The target was a GRAM domain-containing protein from Actinomycetes, possibly a single domain of it.

Target sequence: MNNGDHVVLRAMANLWRGAESVGGRLTLTDQHLSFRAHALNLQTAPLDIPVGQIVGTRKYRNMGFVPNGLAVLTRDGVEYRFVVRKRDRWIERLAELTS

Starting nanobody (VHH), numbered sequentially along the chain: EVQLVESGGGLVQPGGSLRLSCAASGSSISNNYVAWYRQAPGKGRELVAGISSDGRIYYADSVKGRFTISRDNAKNTLYLQMNSLRPEDTAVYYCAFVEDPDDGPPFEFYWGQGTLVTVSS

Here is the predicted structure of the unmutated complex.
């Protein structure tokens, strides 16, 4: 179920859940940042983060090494660690929607 | 399918040396991220050394000057030369491979089965 009107970015991504990296699809709309695990990984609940709850982003090195980590920080102090290609595009678009 | 097979582990005394090998099949290790990780009993898996897709080399501080990572692209094989071994280097060592294609899924980590290194006096 899509929650936003206009898709700004959509790509395959991973979401870290503790020690597990869950593959799925990350979608940014003008209303939400949403993650949906691939069909074969049905154990991971959907994630929907309202854009208004996002306070910032942080680059990190995935597994301590690969420079494709994007952390999204929310007002309630939660940090969601994603792995995405072209993370500067995601950072730019998130900044536009949250500024 | 990418497969990684580590070898070269064993029992060695402190101060000794071992050379680990990781034979890769199913994809080329050139232009990709390749690394050695290790896991000591009761601990998480930690990065030891890596070669990035552009050829830059990284070492954990605990192994700098003692370990050397290298690769042979023609044989599609990654190596870890371990010198001046210490008891705290005791761990299962894993080869890791991360494809970095231009398009498609962001990454999938491929792991070998691991090779045990025991450093004991």
């Amino acid at each position: 179920m899509n929650n936003g009107d206009h898709v700004v970015l959509r790509a395959m991504a991973n979401l870290w859940r503790g020690a597990e990296s869950v593959g799925g699809r990350l979608t940014l709309t003008d209303q939400h940042l949403s993650f949906r695990a691939h069909a074969l990984n049905l154990q991971t609940a959907p994630l929907d983060i309202p854009v208004g709850q996002i306070v910032g982003t942080r680059k990190y090195r995935n597994m301590g090494f690969v420079p494709n980590g994007l952390a999204v920080l929310t007002r309630d102090g939660v940090e969601y660690r994603f792995v995405v290609r072209k993370r500067d595009r995601w950072i730019e678009r998130l900044a536009e929607l949250t500024s | 399918e990418v497969q990684l097979v580590e070898s070269g582990g064993g029992l060695v005394q402190p101060g000794g040396s071992l050379r680990l090998s990781c034979a890769a099949s199913g994809s080329s290790i050139s232009n990709n991220y390749v690394a050695w990780y290790r896991q000591a009993p009761g601990k998480g898996r930690e990065l030891v050394a890596g070669i990035s897709s552009d050829g830059r080399i990284y070492y954990a501080d605990s192994v700098k000057g003692r370990f050397t990572i290298s690769r042979d692209n023609a044989k599609n094989t990654l190596y870890l030369q371990m010198n001046s071994l210490r008891p705290e280097d005791t761990a299962v060592y894993y080869c890791a491979f991360v494809e970095d294609p231009d398009d498609g899924p962001p990454f999938e980590f491929y792991w070998g089965q691991g090779t045990l290194v025991t450093v004991s006096s």

All structures and outcomes described here were predicted by computation, and none was measured experimentally.

## Trial 1: Y33F/P105G

Y33F/P105G scored below the starting design. In CDR1, Y33 had rested against the target's F65, V66 and P67, while P105 in CDR3 had contacted target M12 and hydrogen-bonded to target R85 through its backbone. The variant could not be placed reliably. Losing the tyrosine hydroxyl or loosening the loop could have been responsible.

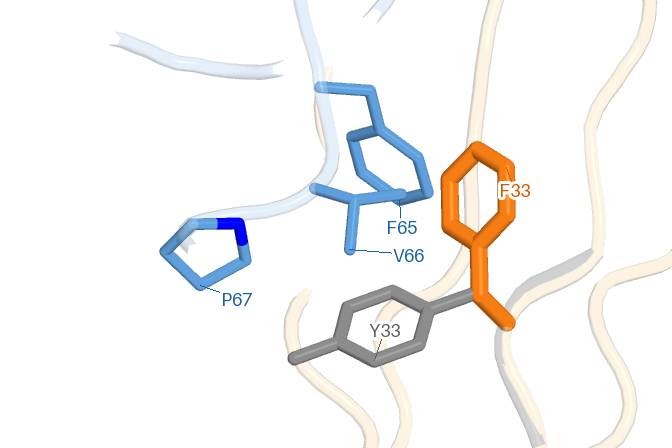
Y33F overlaid on the earlier pose near F65, V66 and P67, with the old side chain gray, the new one orange and target residues blue. Only one of the repeated predictions is pictured each time, with dashes for its possible hydrogen bonds; the text goes by what most predictions agree on, which may be fewer bonds.

## Trial 2: G50V

G50V was disfavored by the calculation. G50 in CDR2 had only grazed the target's F65, and with valine there the binding mode became uncertain. A branched side chain may have taken up room that the phenyl ring needed.

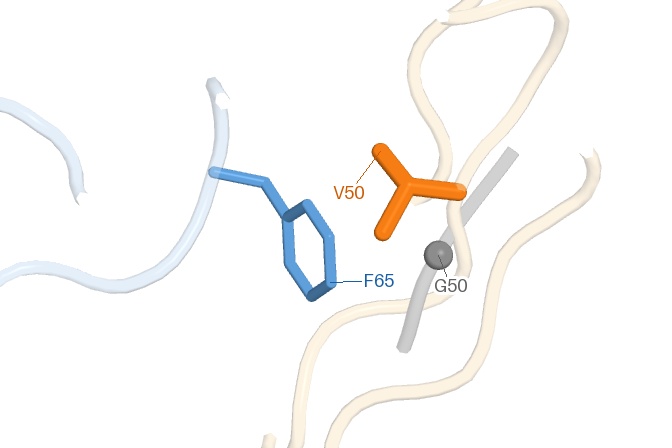
G50V beside target F65.

## Trial 3: Y58H/F109Y

Y58H/F109Y gave a predicted gain and became the best design so far. In CDR2, the smaller H58 only brushed the target's F65, against which tyrosine had packed. In CDR3, Y109 kept the phenylalanine's contact with target M63 but not with N62.

Elsewhere, binder L47, V98 and P105 gained contacts with target G64, M63 and A13, respectively, while binder P106 left M12 and F107 left V66 and N68. The benefit could not be assigned to either substitution alone.

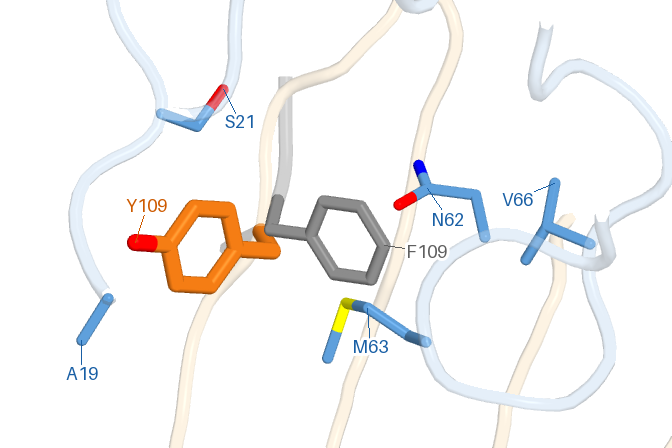
F109Y with target S21, N62 and M63.

## Trial 4: Y33L/I51R

Y33L/I51R scored far below the best design so far. Y33 had covered the target's F65, V66 and P67, whereas I51 in CDR2 had made only marginal contact with F65. No dependable complex emerged. Position 51 usually faces into a nanobody's core, so a charged arginine may have disturbed the fold, although the leucine's effect was not separated.

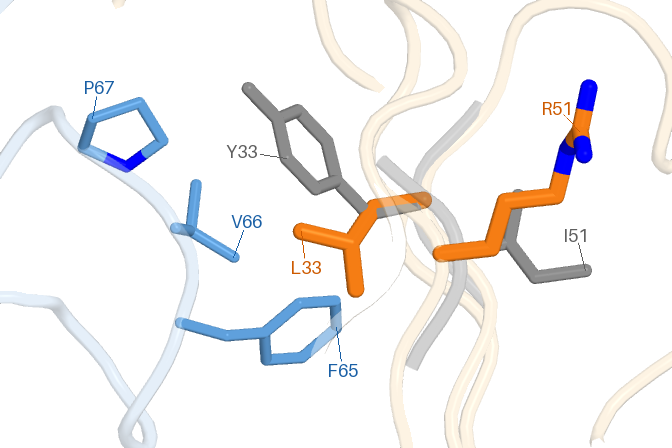
Y33L/I51R overlaid on the earlier pose near target F65, V66 and P67.

## Trial 5: P106D

P106D brought a large predicted loss. This CDR3 proline had nestled against the target's A13, V83, V84 and R85, and the aspartate variant had no well-defined placement. Despite the nearby arginine, the patch was mostly nonpolar and probably suited a rigid hydrocarbon ring better than a carboxylate.

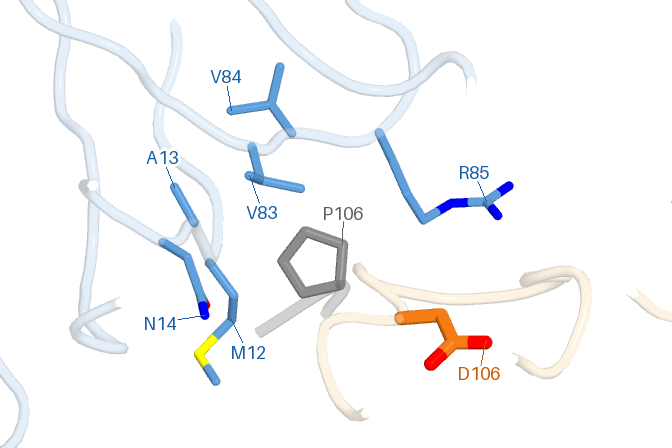
P106D among target A13, V83, V84 and R85.

## Trial 6: Y33A

Y33A was favored by the calculation and was carried forward. Alanine kept the contact with the target's F65 but gave up V66 and P67, while binder H58 and V98 now packed against F65 too. Removing the bulky ring may have let F65 settle more snugly among its neighbors on the binder. Phenylalanine and leucine, each tried with another substitution, would have freed less space.

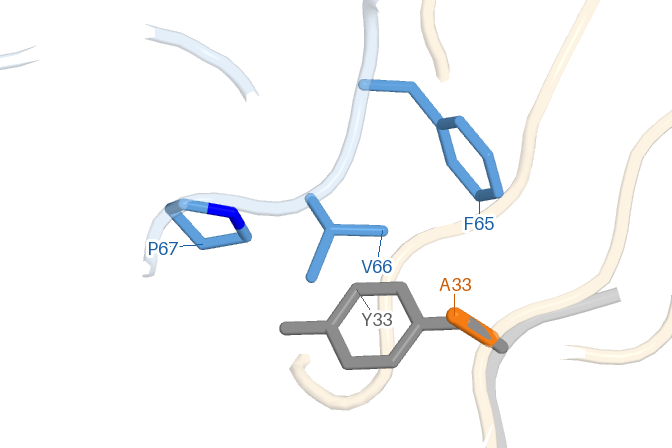
Y33A beside target F65, V66 and P67.

## Trial 7: Y109F

Restoring phenylalanine with Y109F produced a large predicted loss. Either ring lay against the target's M63, and the only contact lost was between binder P105 and target H38. That hardly explained the size of the drop, but the result suggested that the hydroxyl at 109 mattered in this design.

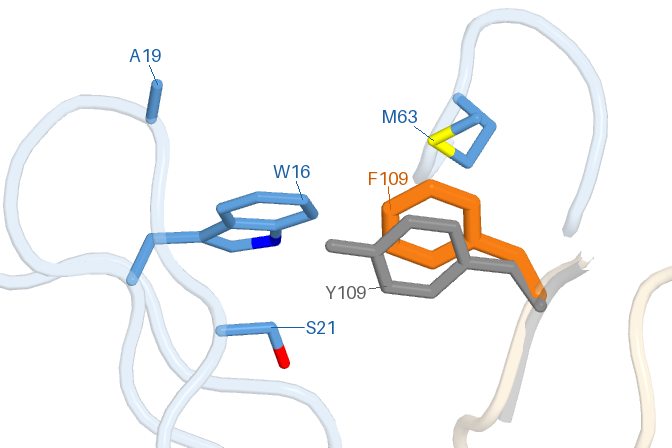
Y109F with target W16, S21 and M63.

## Trial 8: F107T

The calculation strongly disfavored F107T. By this stage, F107 in CDR3 lay among the target's N14, W16, S21, N62, M63 and V83, with a backbone hydrogen bond to N14. With threonine, the nanobody's position on the target was unresolved. A short, polar side chain probably could not fill the space the ring had occupied.

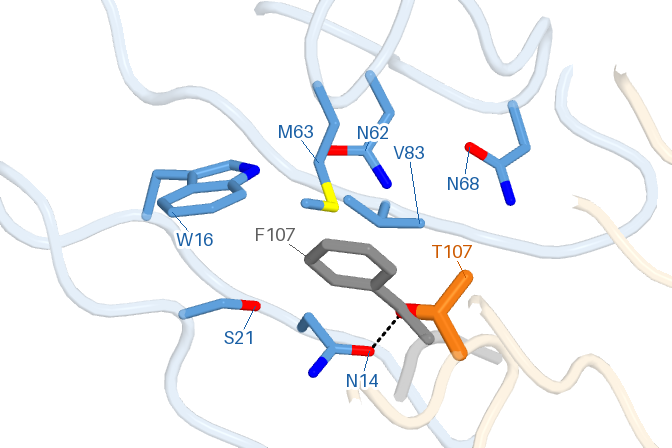
F107T among target N14, W16, S21, N62, M63 and V83.

## Trial 9: G104A

G104A scored well below the best design so far, a large loss in the prediction. The backbone of G104 in CDR3 had hydrogen-bonded to the target's R85, and the variant yielded no trustworthy pose. The added methyl group may have upset the loop's shape in this design, but the contacts did not establish a cause.

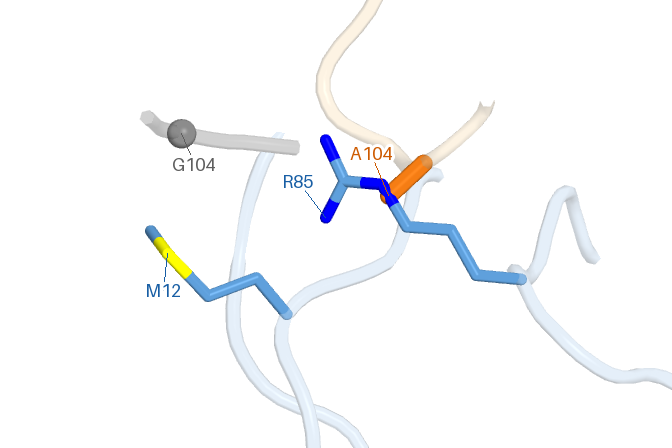
G104A overlaid on the earlier pose near target M12 and R85.

## Trial 10: I51P/D100G/Y109I

I51P/D100G/Y109I was heavily disfavored. I51 had scarcely reached the target's F65, D100 in CDR3 had formed a salt bridge with target R85, and Y109 had leaned on target M63. The variant could not be positioned with confidence. Proline in a strand, the missing charge and the loss of the phenol ring were all plausible causes.

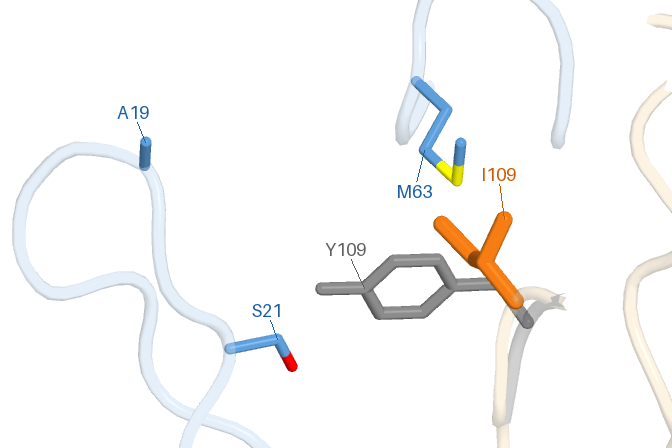
Y109I overlaid on the earlier pose near target A19, S21 and M63.

## Trial 11: P105E

P105E scored above the best design so far and replaced it. Proline had contacted the target's M12, A13, G23 and H38, whereas glutamate made a backbone hydrogen bond to target R85. Binder P106 moved from A13 to M12 and G23, and F107 gained contact with R85. Binder V98 lost its packing with F65, as did D100 with R85, though the salt bridge remained.

The glutamate formed no salt bridge of its own, so the gain may have come from a reseating of CDR3.

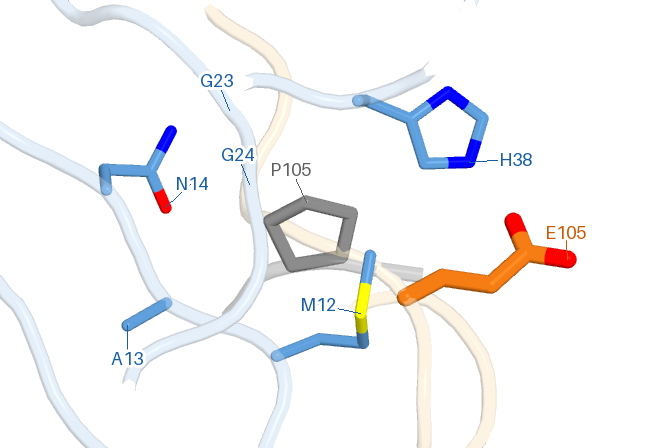
P105E near target M12, A13, G23 and H38.

## Trial 12: F107R

A large predicted loss followed F107R. The phenylalanine now sat against the target's N14, V83 and R85, still with its backbone bond to N14, and replacing it left the complex poorly defined. Arginine offered bulk, but its positive charge was probably unwelcome beside V83 and R85.

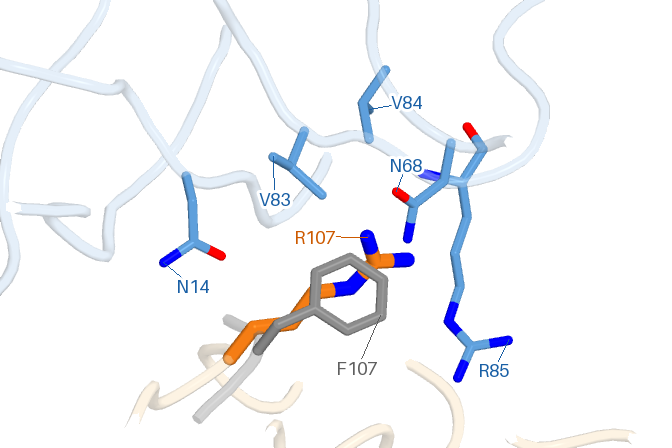
F107R with target N14, V83 and R85.

## Trial 13: F107S

F107S also scored far below the best design so far. Serine preserved the backbone hydrogen bond to the target's N14 but lost the packing against N14, V83 and R85. The salt bridge from binder D100 to R85 disappeared, as did a hydrogen bond from binder Y109 to target S21. The ring therefore seemed to support neighboring CDR3 interactions as well as its own.

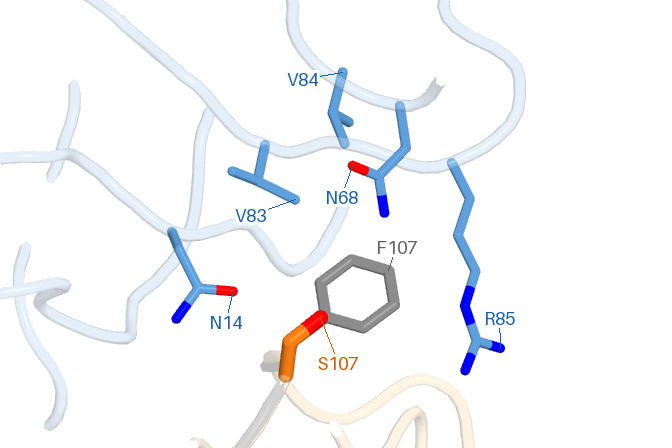
F107S with target N14, V83 and R85.

## Trial 14: S52T/V98L/D100E

S52T/V98L/D100E scored about level with the best design so far and was not kept. In CDR2, T52 packed against the target's F65, where serine had only skimmed F65 and P67. In CDR3, L98 traded target M63 for V66, and E100 retained the R85 salt bridge while adding packing there. Binder F107 also reached target V84. These conservative changes were tolerated together, but the extra contacts brought no predicted benefit.

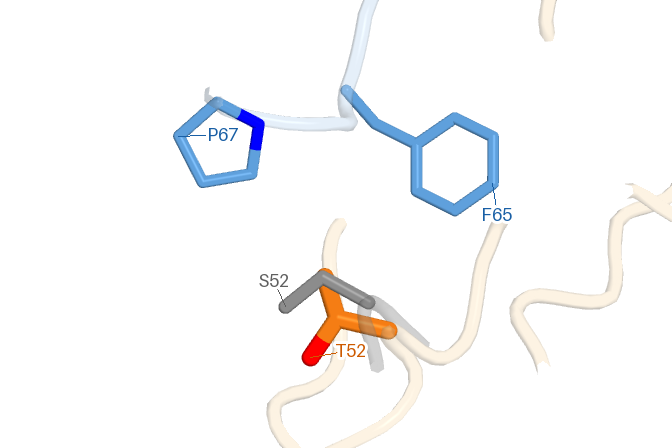
S52T beside target F65 and P67.

## Trial 15: F107V

F107V was disfavored, though less severely than the other replacements at 107. Valine held the backbone bond to the target's N14 and the contact with V83, but no longer packed against N14 or R85. A small nonpolar side chain apparently did part of the ring's job, which threonine, arginine and serine had not managed.

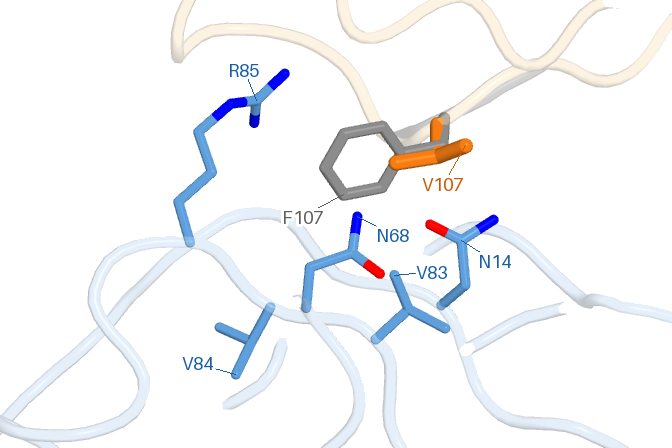
F107V with target N14, V83 and R85.

## Trial 16: P101I

P101I left the prediction essentially unchanged and was not adopted. Both side chains at this CDR3 position lay at the fringe of the target's R85. Binder S52 gained contact with target F65, and F107 with V84, to no evident advantage. Position 101 appeared to contribute little through its side chain.

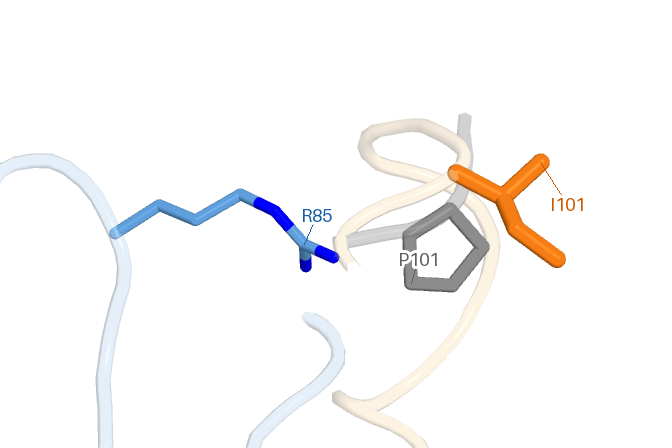
P101I near target R85.

## Trial 17: S28T/V98I/G104D

The calculation favored S28T/V98I/G104D, which became the best design so far. Position 28 in CDR1 had no persistent target contact before or after. The larger I98 kept the target's M63 and added F65. D104 touched target M12 only lightly, where glycine had brushed both M12 and R85. Binder D103 gained a salt bridge with R85, and F107 gained contact with V84.

Fuller nonpolar packing and a more acidic loop may both have helped, but neither was tested alone. Despite the G104A result, glycine was evidently dispensable in this setting.

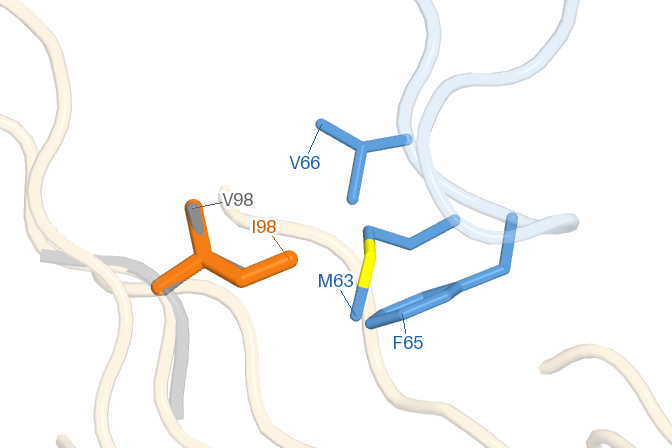
V98I with target M63, F65 and V66.

## Trial 18: D100N/D103S

D100N/D103S resulted in a predicted loss. Both CDR3 aspartates had formed salt bridges with the target's R85. These gave way to a hydrogen bond from N100 and a backbone hydrogen bond from S103, while binder F107 lost contact with target V84. Neutral partners seemed a poorer match for the arginine, although the share of each aspartate remained unknown.

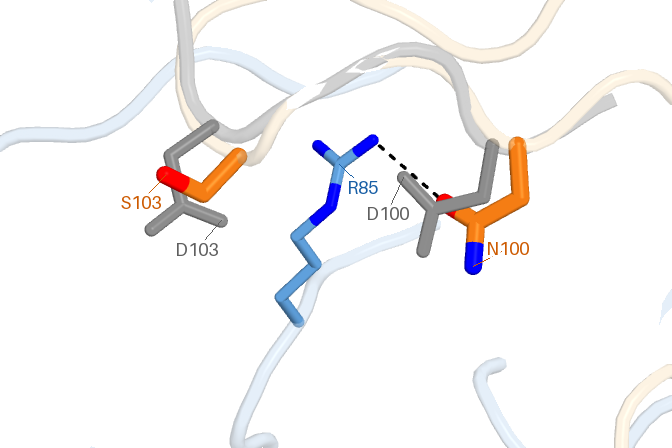
D100N/D103S beside target R85.

## The resulting design and the target's preferences

The best design overall came from trial 17 and carried S28T/Y33A/Y58H/V98I/G104D/P105E/F109Y. It scored far above the start, with a confidently predicted interface.

Final sequence: EVQLVESGGGLVQPGGSLRLSCAASGSTISNNAVAWYRQAPGKGRELVAGISSDGRIHYADSVKGRFTISRDNAKNTLYLQMNSLRPEDTAVYYCAFIEDPDDDEPFEYYWGQGTLVTVSS

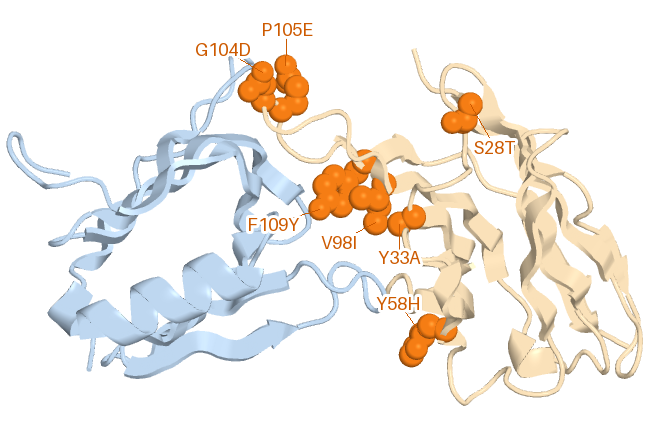
The final complex, with the target pale blue, the binder pale orange and side chains that differ from the start as orange spheres.

Around the target's M63 to F65 loop, the predictions favored a largely nonpolar cradle with room for F65. Binder A33, A35, L47, H58 and I98 surrounded that ring, while Y37, I98, Y109 and W111 met M63, with Y37 also hydrogen-bonding to its backbone. Small residues were preferred at 33 and 50.

Along the target's strands, the predictions favored proline at binder 106, against M12 and G23, and phenylalanine at 107, against N14, V83, V84 and R85. Tyrosine was preferred at 109, where it packed against W16 and hydrogen-bonded to S21 and N62. Near target R85, they favored an acidic CDR3, with salt bridges from D100 and D103 and backbone hydrogen bonds from D102 and E105.

The changes to avoid, by these predictions, were added bulk at binder 50, alanine at 104, aspartate at 106, small or charged residues at 107, removal of the hydroxyl at 109, and neutralizing both aspartates that paired with R85.